# Reviewing a minibinder against an actinomycete histidine phosphatase

The target, a histidine phosphatase family protein from Actinomycetota: MGESASDRGNAPSDTGNATSTTAGAPKVLMVRHGESEWNVLGKWQGRADIALTEAGREQARAAADYVRTTALPVTRVLASTLRRAHETAEIIAERLGLAAVMTDERLVETDVGPWEGLRADEIEAGWPRYLRDRKTPPGFEPPDQVFARATQAIREAALVGEHTLIVSHSGVIRTVRRIMTVHDRRLHNLEGCTFSLDESGQLRAHDFVTLVANTRDTVNDSV

The starting design, a 65-residue minibinder: SFFYFGDIDIERFEKIARKVTEKYLGKKFTEEIFDKLFIKFLLHPVEIDNPVTDEIDEEKLASLI

Co-folded model of the target and the binder:
């Protein structure tokens, strides 16, 4: 991130020098929560208030250790109000010695309507070819609505003057990136991306960041 | 409308499904086989993902059929 005043004085556009370390980093890092009980069951969660698994709590601890050992600039933590995100954030904040986590309802997962609690085969049975054809049923939250509420929260976090870690959900992060027409892909737990505001106040999404060392060698990956 | 719940790029998945069908299952690709592979992928994403490359493990996917 080239926002550092000390290193980016009169540099024109994005061709100038990006020389800062912490001062040049984007102000917002947004990641998906740790593994939840319904991630294990393959059930679509949406607004259901599903708890983390013990593995999900371990992932949160590992993410905090990664932040600490790599010196990522994180000085406050913000989370979705859903407990899988809030608990992930609380574990990270406590382990980093940071202040209590603030929550924000604008960061909750997409409302998946009638698909809440269903597995993919159940969705296919009730709504043939919808998943394949990228269709959603009545009651499913429109992507523009997810984008609007999430970017309001992200923008506010970018203006706070601290380096904020946001713990949210796959659907939210991917919706924001997709509407911004940046590369989108599957997010593992504790993956996400950074955001910054450019000089015109426009939100920019950056490359993916992974907070858990996801090597998946056969010894450590029992899945 | 919005397409993505399930972390799926359908065009990319179709290419993989066709390869799995022909190379690993030894069959002609059909819509029925696509549907079976797609639902198996959605039900078993942790088992199928390659954690190093973030790519679908084609042999693993084939094994679920």
């Amino acid at each position: 991130m080239g926002e550092s005043a000390s290193d980016r004085g009169n540099a024109p556009s994005d061709t100038g020098n990006a020389t800062s370390t912490t001062a040049g980093a984007p102000k917002v890092l947004m990641v998906r929560h740790g593994e939840s009980e319904w991630n294990v069951l393959g059930k679509w969660q949406g607004r259901a208030d599903i708890a983390l698994t013990e593995a999900g709590r371990e992932q949160a601890r590992a993410a905090a250790d990664y932040v600490r050992t790599t010196a990522l600039p994180v000085t406050r933590v913000l989370a979705s109000t859903l407990r899988r995100a809030h608990e992930t954030a609380e574990i990270i904040a406590e382990r980093l010695g940071l202040a209590a986590v603030m929550t924000d309802e604008r960061l909750v997962e997409t409302d998946v309507g009638p698909w809440e609690g269903l597995r993919a085969d159940e969705i296919e049975a009730g709504w043939p070819r919808y998943l394949r054809d990228r269709k959603t049923p009545p009651g499913f939250e429109p992507p523009d609505q997810v984008f609007a509420r999430a970017t309001q929260a992200i923008r506010e976090a970018a203006l706070v003057g601290e380096h904020t870690l946001i713990v949210s959900h796959s659907g939210v992060i991917r919706t924001v990136r997709r509407i911004m027409t940046v590369h989108d892909r599957r997010l593992h737990n504790l993956e996400g991306c950074t955001f910054s505001l450019d000089e015109s106040g426009q939100l920019r999404a950056h490359d993916f960041v992974t907070l858990v060392a996801n090597t998946r060698d056969t010894v450590n990956d029992s899945v | 409308s919005f397409f993505y719940f399930g972390d799926i790029d359908i065009e990319r998945f179709e290419k993989i499904a066709r390869k799995v069908t022909e190379k690993y299952l030894g069959k002609k690709f059909t819509e029925e086989i696509f549907d079976k592979l797609f639902i198996k992928f959605l039900l078993h994403p942790v088992e199928i993902d390659n954690p190093v490359t973030d790519e679908i493990d084609e042999e693993k996917l084939a094994s679920l059929i």

The site was rich in arginine. The target's Arg129, Arg132 and Arg134 lay around Leu131, near a helical stretch bearing Ala120, Asp121 and Glu124. The binder's second helix lay against this region, while its loops reached the target's Arg174, Arg178 and Arg186. Every complex described here was modelled, and every binding outcome is a prediction from those models, not a measurement.

## The binder's loops

Trial 1 put isoleucine in place of the binder's Phe2, a loop residue that rested against the target's Pro143, Thr175 and Arg178. Predicted affinity was essentially unchanged, and the swap was not kept. Ile2 retained only the Pro143 contact, which suggested that the ring's wider reach had contributed little.

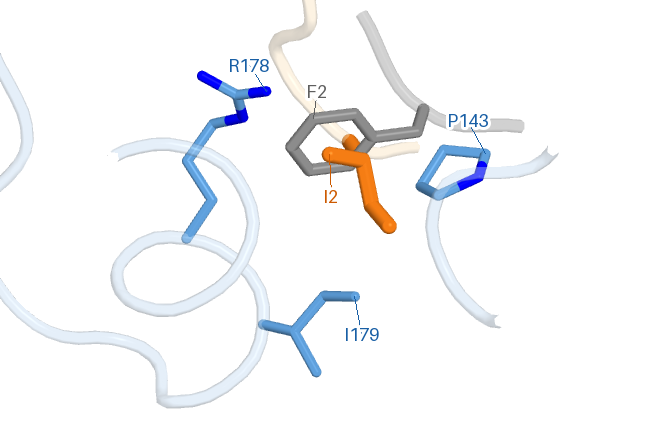
Isoleucine (orange) in place of Phe2 (gray), with the target's Pro143, Arg178 and Ile179 in blue. Each close-up shows one of several predicted models, with close polar atoms joined by dashes; the description keeps to bonds found in a majority of the models.

Trial 2 tried glutamate in place of Pro51, which lay in a later loop against the target's Arg216. The score stayed level, so the starting design stood. Glu51 found no lasting partner; an acid near an arginine was evidently no guarantee of a salt bridge.

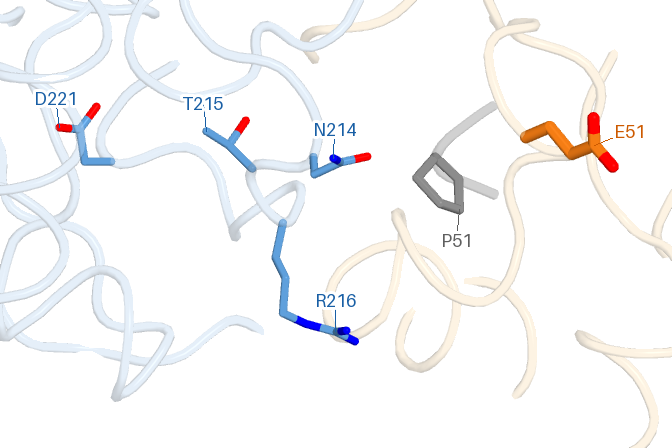
Glutamate in place of Pro51, near the target's Asn214, Thr215, Arg216 and Asp221.

## The second helix and its flanking loops

In trial 3, tyrosine went in place of Asp35, a second-helix residue that formed salt bridges with the target's Arg129 and Arg132. Predicted affinity fell, and the swap was dropped. The variant could not be placed reliably on the target. A neutral ring cannot supply the countercharge those arginines had received, which probably explained the loss.

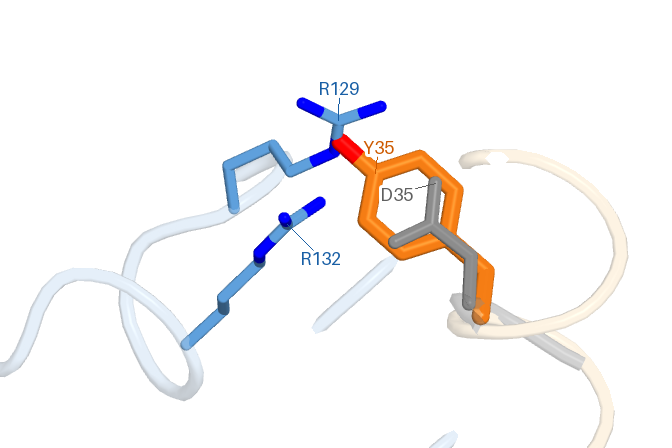
Tyrosine in place of Asp35, beside the target's Arg129 and Arg132.

Trial 4 combined glutamate in place of Leu42, tryptophan in place of Pro51 and glutamine in place of Asp54. Leu42 had nestled against the target's Ala120 and Leu131, Pro51 had met Arg216, and Asp54 had grazed Arg185. The combination was inferior by the score and was discarded. Its binding position was uncertain. Putting a charge against nonpolar alanine and leucine was a plausible cost, but the three effects could not be separated.

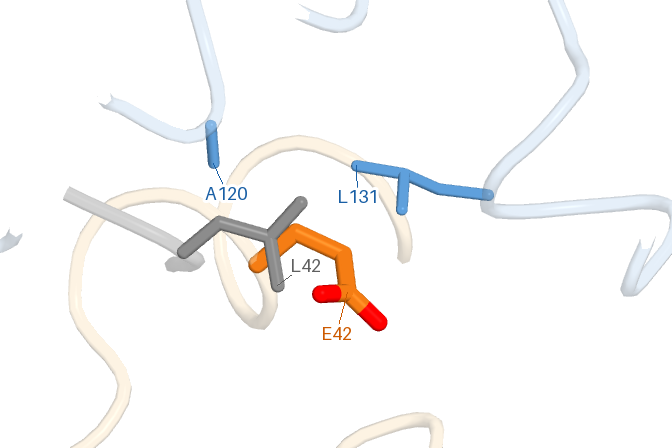
Glutamate in place of Leu42, with the target's Ala120 and Leu131.

Trial 5 returned to Pro51, the neighbour of the target's Arg216, and put aspartate there. Predicted affinity held steady, and proline stayed. The binder shifted, forming a backbone hydrogen bond from Asp51 to the target's Arg185 and bringing its own Pro45 against the target's Thr218. With neither acid making a difference, a negative charge at position 51 seemed to offer little.

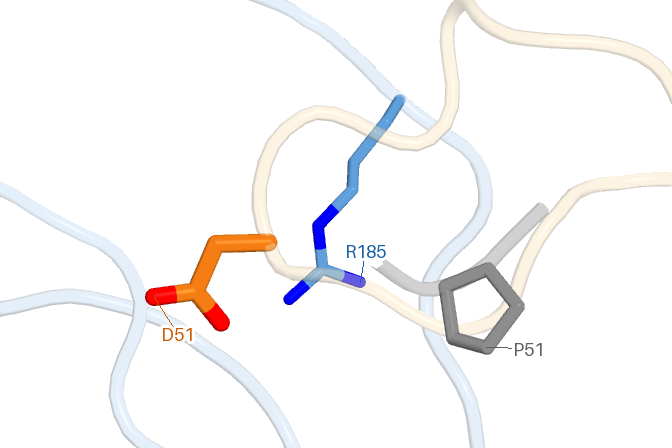
Aspartate in place of Pro51, beside the target's Arg185.

Trial 6 introduced glutamine in place of Phe2, lysine in place of Leu43 and lysine in place of Val46. Phe2 had contacted the target's Pro143, Thr175 and Arg178. On the second helix, Leu43 had lain against the target's Arg119, Ala120 and Asp121, while Val46 had brushed Arg216. Predicted affinity rose, and this became the best design so far, with all three swaps carried forward.

The binder settled into a new position. Lys43 lay against the target's Asp121, Gln2 grazed Arg134, and Lys46 skimmed Arg216, Val219 and Asn220. The binder's Phe5 gained contact with the target's Thr136, and the backbone of Gly6 bonded to Arg174. Against that, the binder's Asp35 and Phe38 lost their hold on the target's Arg132, Leu42 left Leu131, and the binder's Arg12 approached the like-charged Arg186. Lysine may have suited the acidic Asp121 better than leucine did, but no single swap could be credited.

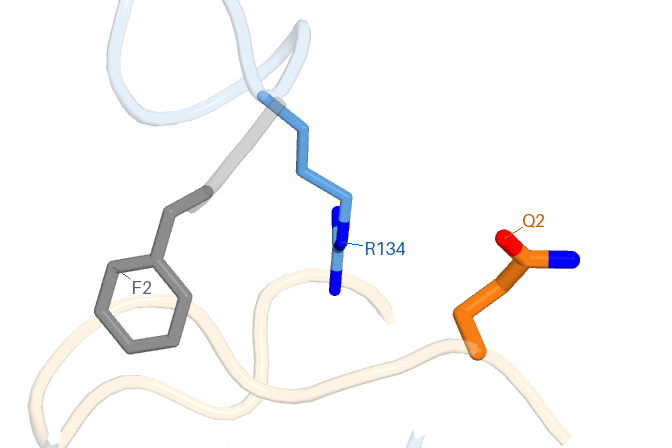
Glutamine in place of Phe2, near the target's Arg134.

Trial 7 placed tyrosine at the binder's Phe34, whose ring leaned on the target's Arg132 from the second helix. The score did not distinguish the two designs, and phenylalanine was retained. Tyr34 kept the contact, and the binder's Asp35 and Phe38 regained Arg132, while Ile39 lost the target's Asp121 and Glu124. Either aromatic ring appeared adequate beside the arginine.

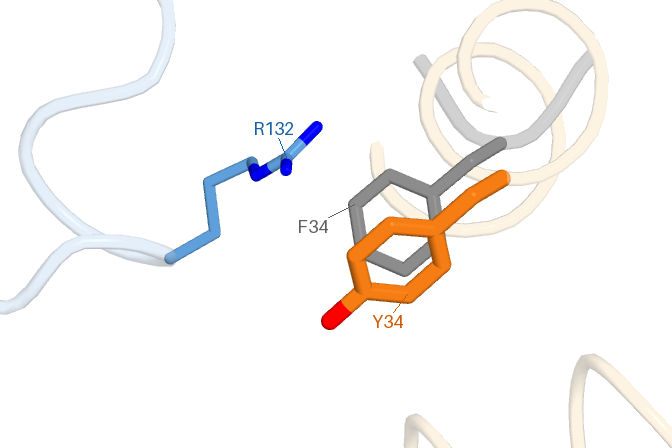
Tyrosine in place of Phe34, against the target's Arg132.

For trial 8, lysine was put in place of Leu42, which now sat against the target's Ala120, Asp121 and Glu124. Predicted affinity fell sharply, so leucine stayed. The model gave no dependable placement. Although acids were close by, leucine probably served by fitting against alanine and the carbon portions of those side chains, where a charged group would be costly to shield from water. The glutamate variant in trial 4 was consistent with this reading.

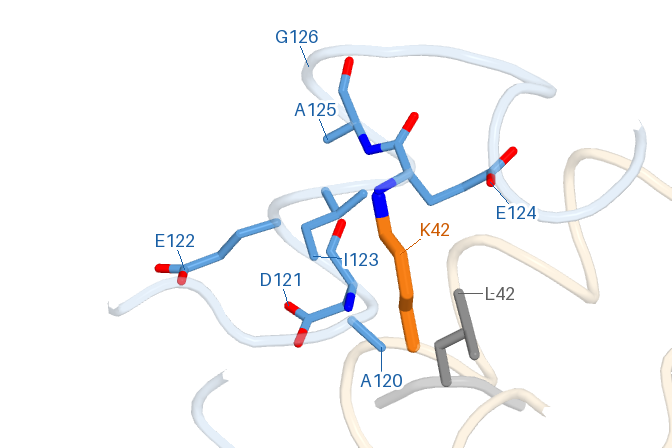
Lysine in place of Leu42, along the target's stretch from Ala120 to Gly126.

## The N-terminal loop and the end of the second helix

Trial 9 used isoleucine in place of Phe5, a loop residue touching the target's Trp44, Trp115, Leu131, Arg134 and Thr136. Predicted affinity remained about the same, and the swap was set aside. Ile5 only brushed Leu131, and the binder's Pro51 lost both a backbone hydrogen bond to the target's His188 and contact with Val219. The contacts did not explain why so much could be lost without penalty.

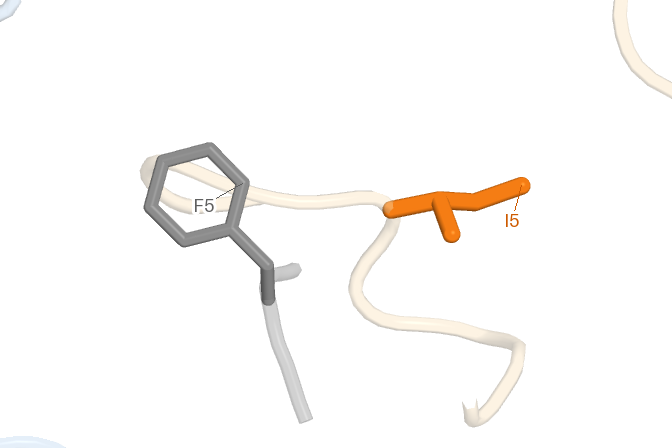
Isoleucine in place of the binder's Phe5, with no target residue near enough to draw.

In trial 10, leucine took the place of Pro45, near the end of the second helix and only lightly touching the target's Asn220. The result was a tie by the score, leaving proline in position. Leu45 made the same faint contact. The binder's Tyr4 gained a backbone hydrogen bond to the target's Arg174, while Ile39 lost Asp121 and Pro51 lost Val219, changes that may have offset one another.

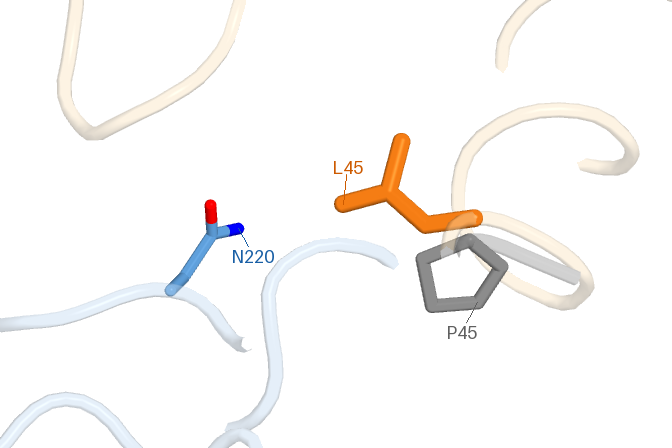
Leucine in place of Pro45, near the target's Asn220.

Trial 11 tried valine in place of the same Pro45, at the fringe of the target's Asn220. This variant was superior by the score and became the best design so far. Val45 still only grazed Asn220, while the binder's Phe5 lost the target's Arg134 and Ile39 lost Asp121. Nothing in these contacts accounted for the gain. Removing proline was unlikely to be the whole reason, since leucine had done that too; valine's compact, branched shape may have suited the local structure.

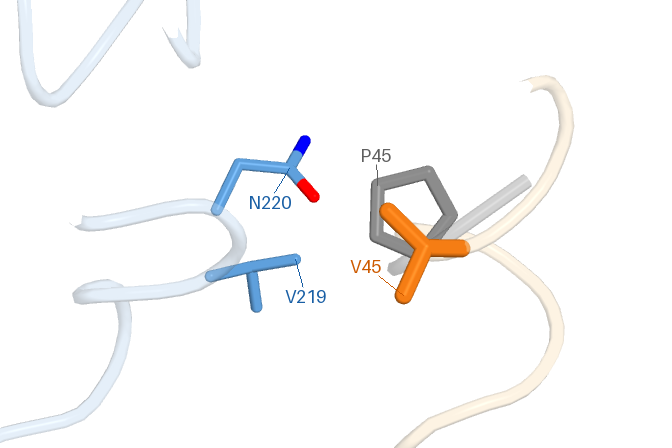
Valine in place of Pro45, with the target's Val219 and Asn220.

## The first helix and the arginine-facing positions

Trial 12 brought together aspartate in place of Ile10, phenylalanine in place of Val45 and tyrosine in place of Asp49. Ile10, on the first helix, had rested on the target's Leu131 and Arg132; Val45 had brushed Asn220; and the loop residue Asp49 had formed a salt bridge with Arg186. The variant was far inferior by the score, and none of its swaps was kept.

The binder moved, with Asp10 retaining only Arg132 and neither new ring finding a steady partner. Its Tyr4 and Gly6 lost backbone hydrogen bonds to the target's Arg178 and Arg174, and Phe5 left the target's Phe140. Losing the nonpolar contact with Leu131 may have mattered, though any of the swaps could have contributed.

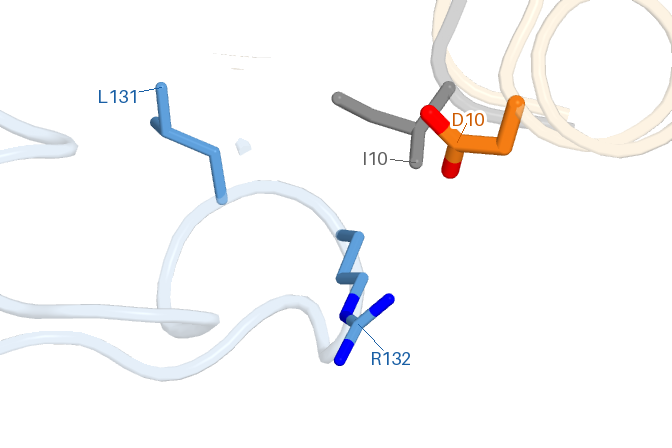
Aspartate in place of Ile10, beside the target's Leu131 and Arg132.

Trial 13 put glutamine alone in place of Asp49, the salt-bridge partner of the target's Arg186. Predicted affinity rose greatly, making this the best design so far. Gln49 merely grazed Arg186, and the binder shifted so that its Glu14 met the target's Arg132 and its Arg18 approached Arg129 and Arg132. The binder's Gly6 lost its bond to the target's Arg174, while Asp7 lost packing against Arg186 and a hydrogen bond to the backbone of Asp221. Releasing the salt bridge may have allowed a better overall fit, although the contacts alone did not explain the size of the gain.

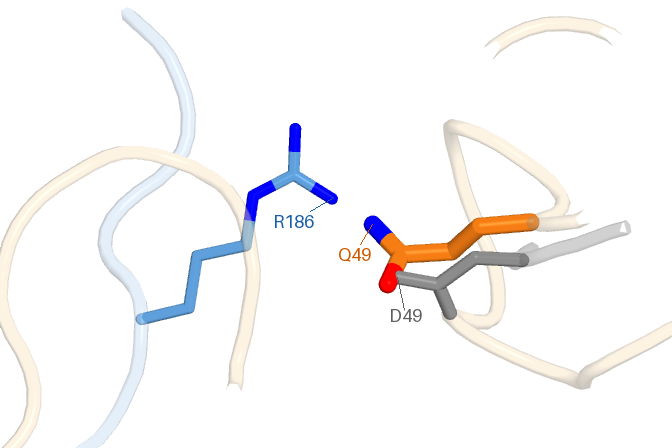
Glutamine in place of Asp49, near the target's Arg186.

In trial 14, aspartate stood in place of Arg18, whose positive charge on the first helix lay close to the target's Arg129 and Arg132. Predicted affinity fell, and arginine was retained. Asp18 found no stable partner. The binder's Glu31 gained salt bridges to both arginines and Asp7 regained packing on the target's Arg186, but Glu14 and Asp35 lost their bridges to Arg132, and Glu11 lost its bridge to Arg134. Reversing an apparently repulsive charge seemed to have disturbed a more useful network.

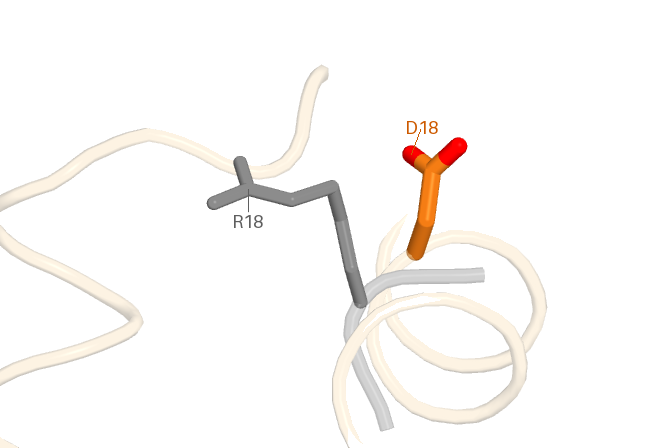
Aspartate in place of the binder's Arg18, with no target residue close enough to show.

Trial 15 set aspartate in place of Phe38, a second-helix ring touching the target's Glu124 and Arg132. By the score it was greatly inferior, and it was not adopted. No trustworthy placement emerged. The short acid probably could not replace the ring's broad packing surface, and it may also have been repelled by Glu124.

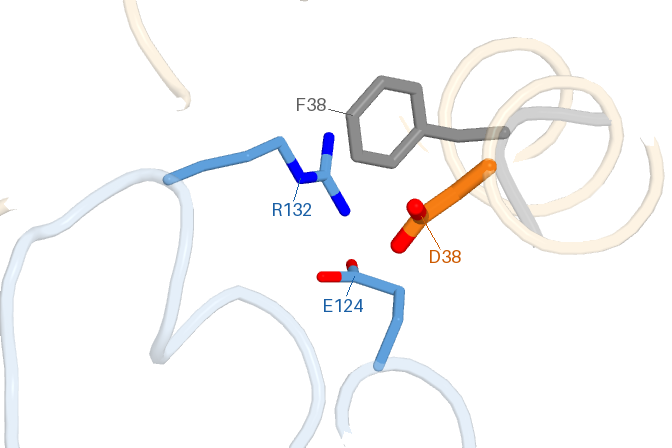
Aspartate in place of Phe38, with the target's Glu124 and Arg132.

Trial 16 combined aspartate in place of Ile10, asparagine in place of Glu11 and glutamate in place of Asp54. Ile10 had lain against the target's Leu131 and Arg132, while Glu11 and Asp54 had formed salt bridges with Arg134 and Arg186, respectively. Predicted affinity dropped steeply, and the set was rejected. The binder's position was again unresolved. Both variants carrying Asp10 had fared very poorly, which cast suspicion on that swap without isolating it; neutralizing Glu11 or lengthening Asp54 could also have been costly.

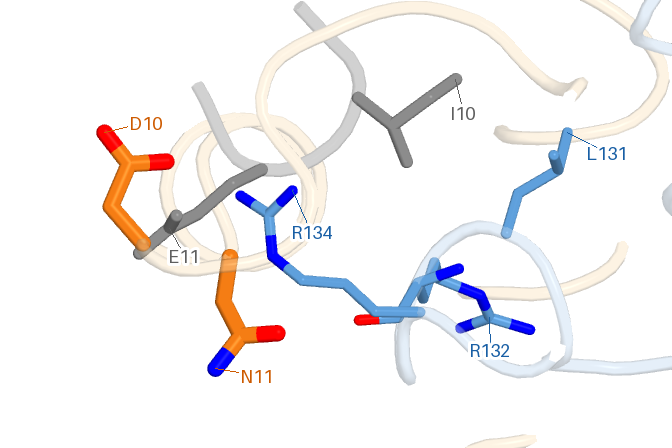
Aspartate in place of Ile10 and asparagine in place of Glu11, with the target's Leu131, Arg132 and Arg134.

## What the target favored

The best design overall came from trial 13 and carried Gln2, Lys43, Val45, Lys46 and Gln49. It was far superior to the start by the score, and its interface was modelled with confidence.

Its sequence: SQFYFGDIDIERFEKIARKVTEKYLGKKFTEEIFDKLFIKFLKHVKEIQNPVTDEIDEEKLASLI

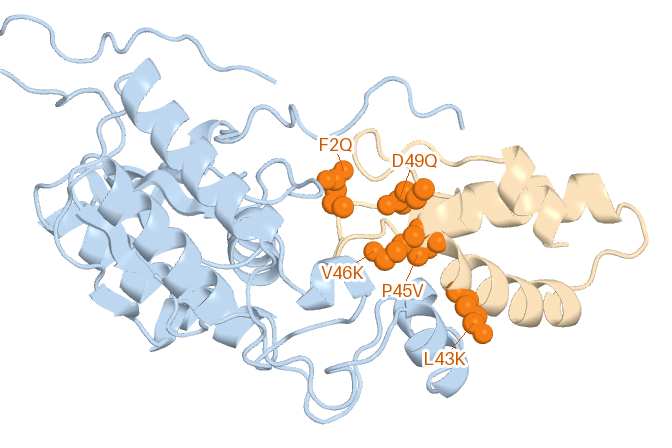
The final complex, with the target in pale blue, the binder in pale orange and the side chains that differ from the start as orange spheres.

The predictions favored a nonpolar centre on the binder: leucine at 42 against the target's Ala120, Asp121 and Glu124, and phenylalanine at 38 against Glu124 and Arg132. Ile39 extended this surface to the target's Ala125, and Ile10 covered Leu131, though neither was tested alone.

Around that centre, the models favored acids paired with the target's arginines: Asp35 and Glu14 with Arg132, Glu11 with Arg134, Asp7 with Arg32 and Arg186, and Asp54 with Arg186. Of these, only Asp35 was swapped alone. The binder's backbone also bonded to the target, at Tyr4 with Arg174 and at Pro51 and Val52 with His188. Lys43 lay on the target's Asp121 and Lys46 bonded to the backbone of Asn39 and Val40, although their benefit was seen only as part of a group.

At the edges, the predictions preferred neutral glutamine at 49 and compact valine at 45, and tolerated the single swaps tried at 2, 5, 34 and 51. They argued against charge at 38 and 42, and less certainly at 10, against trading away the acid at 35, and against adding an acid, as at 18, simply because a target arginine was near.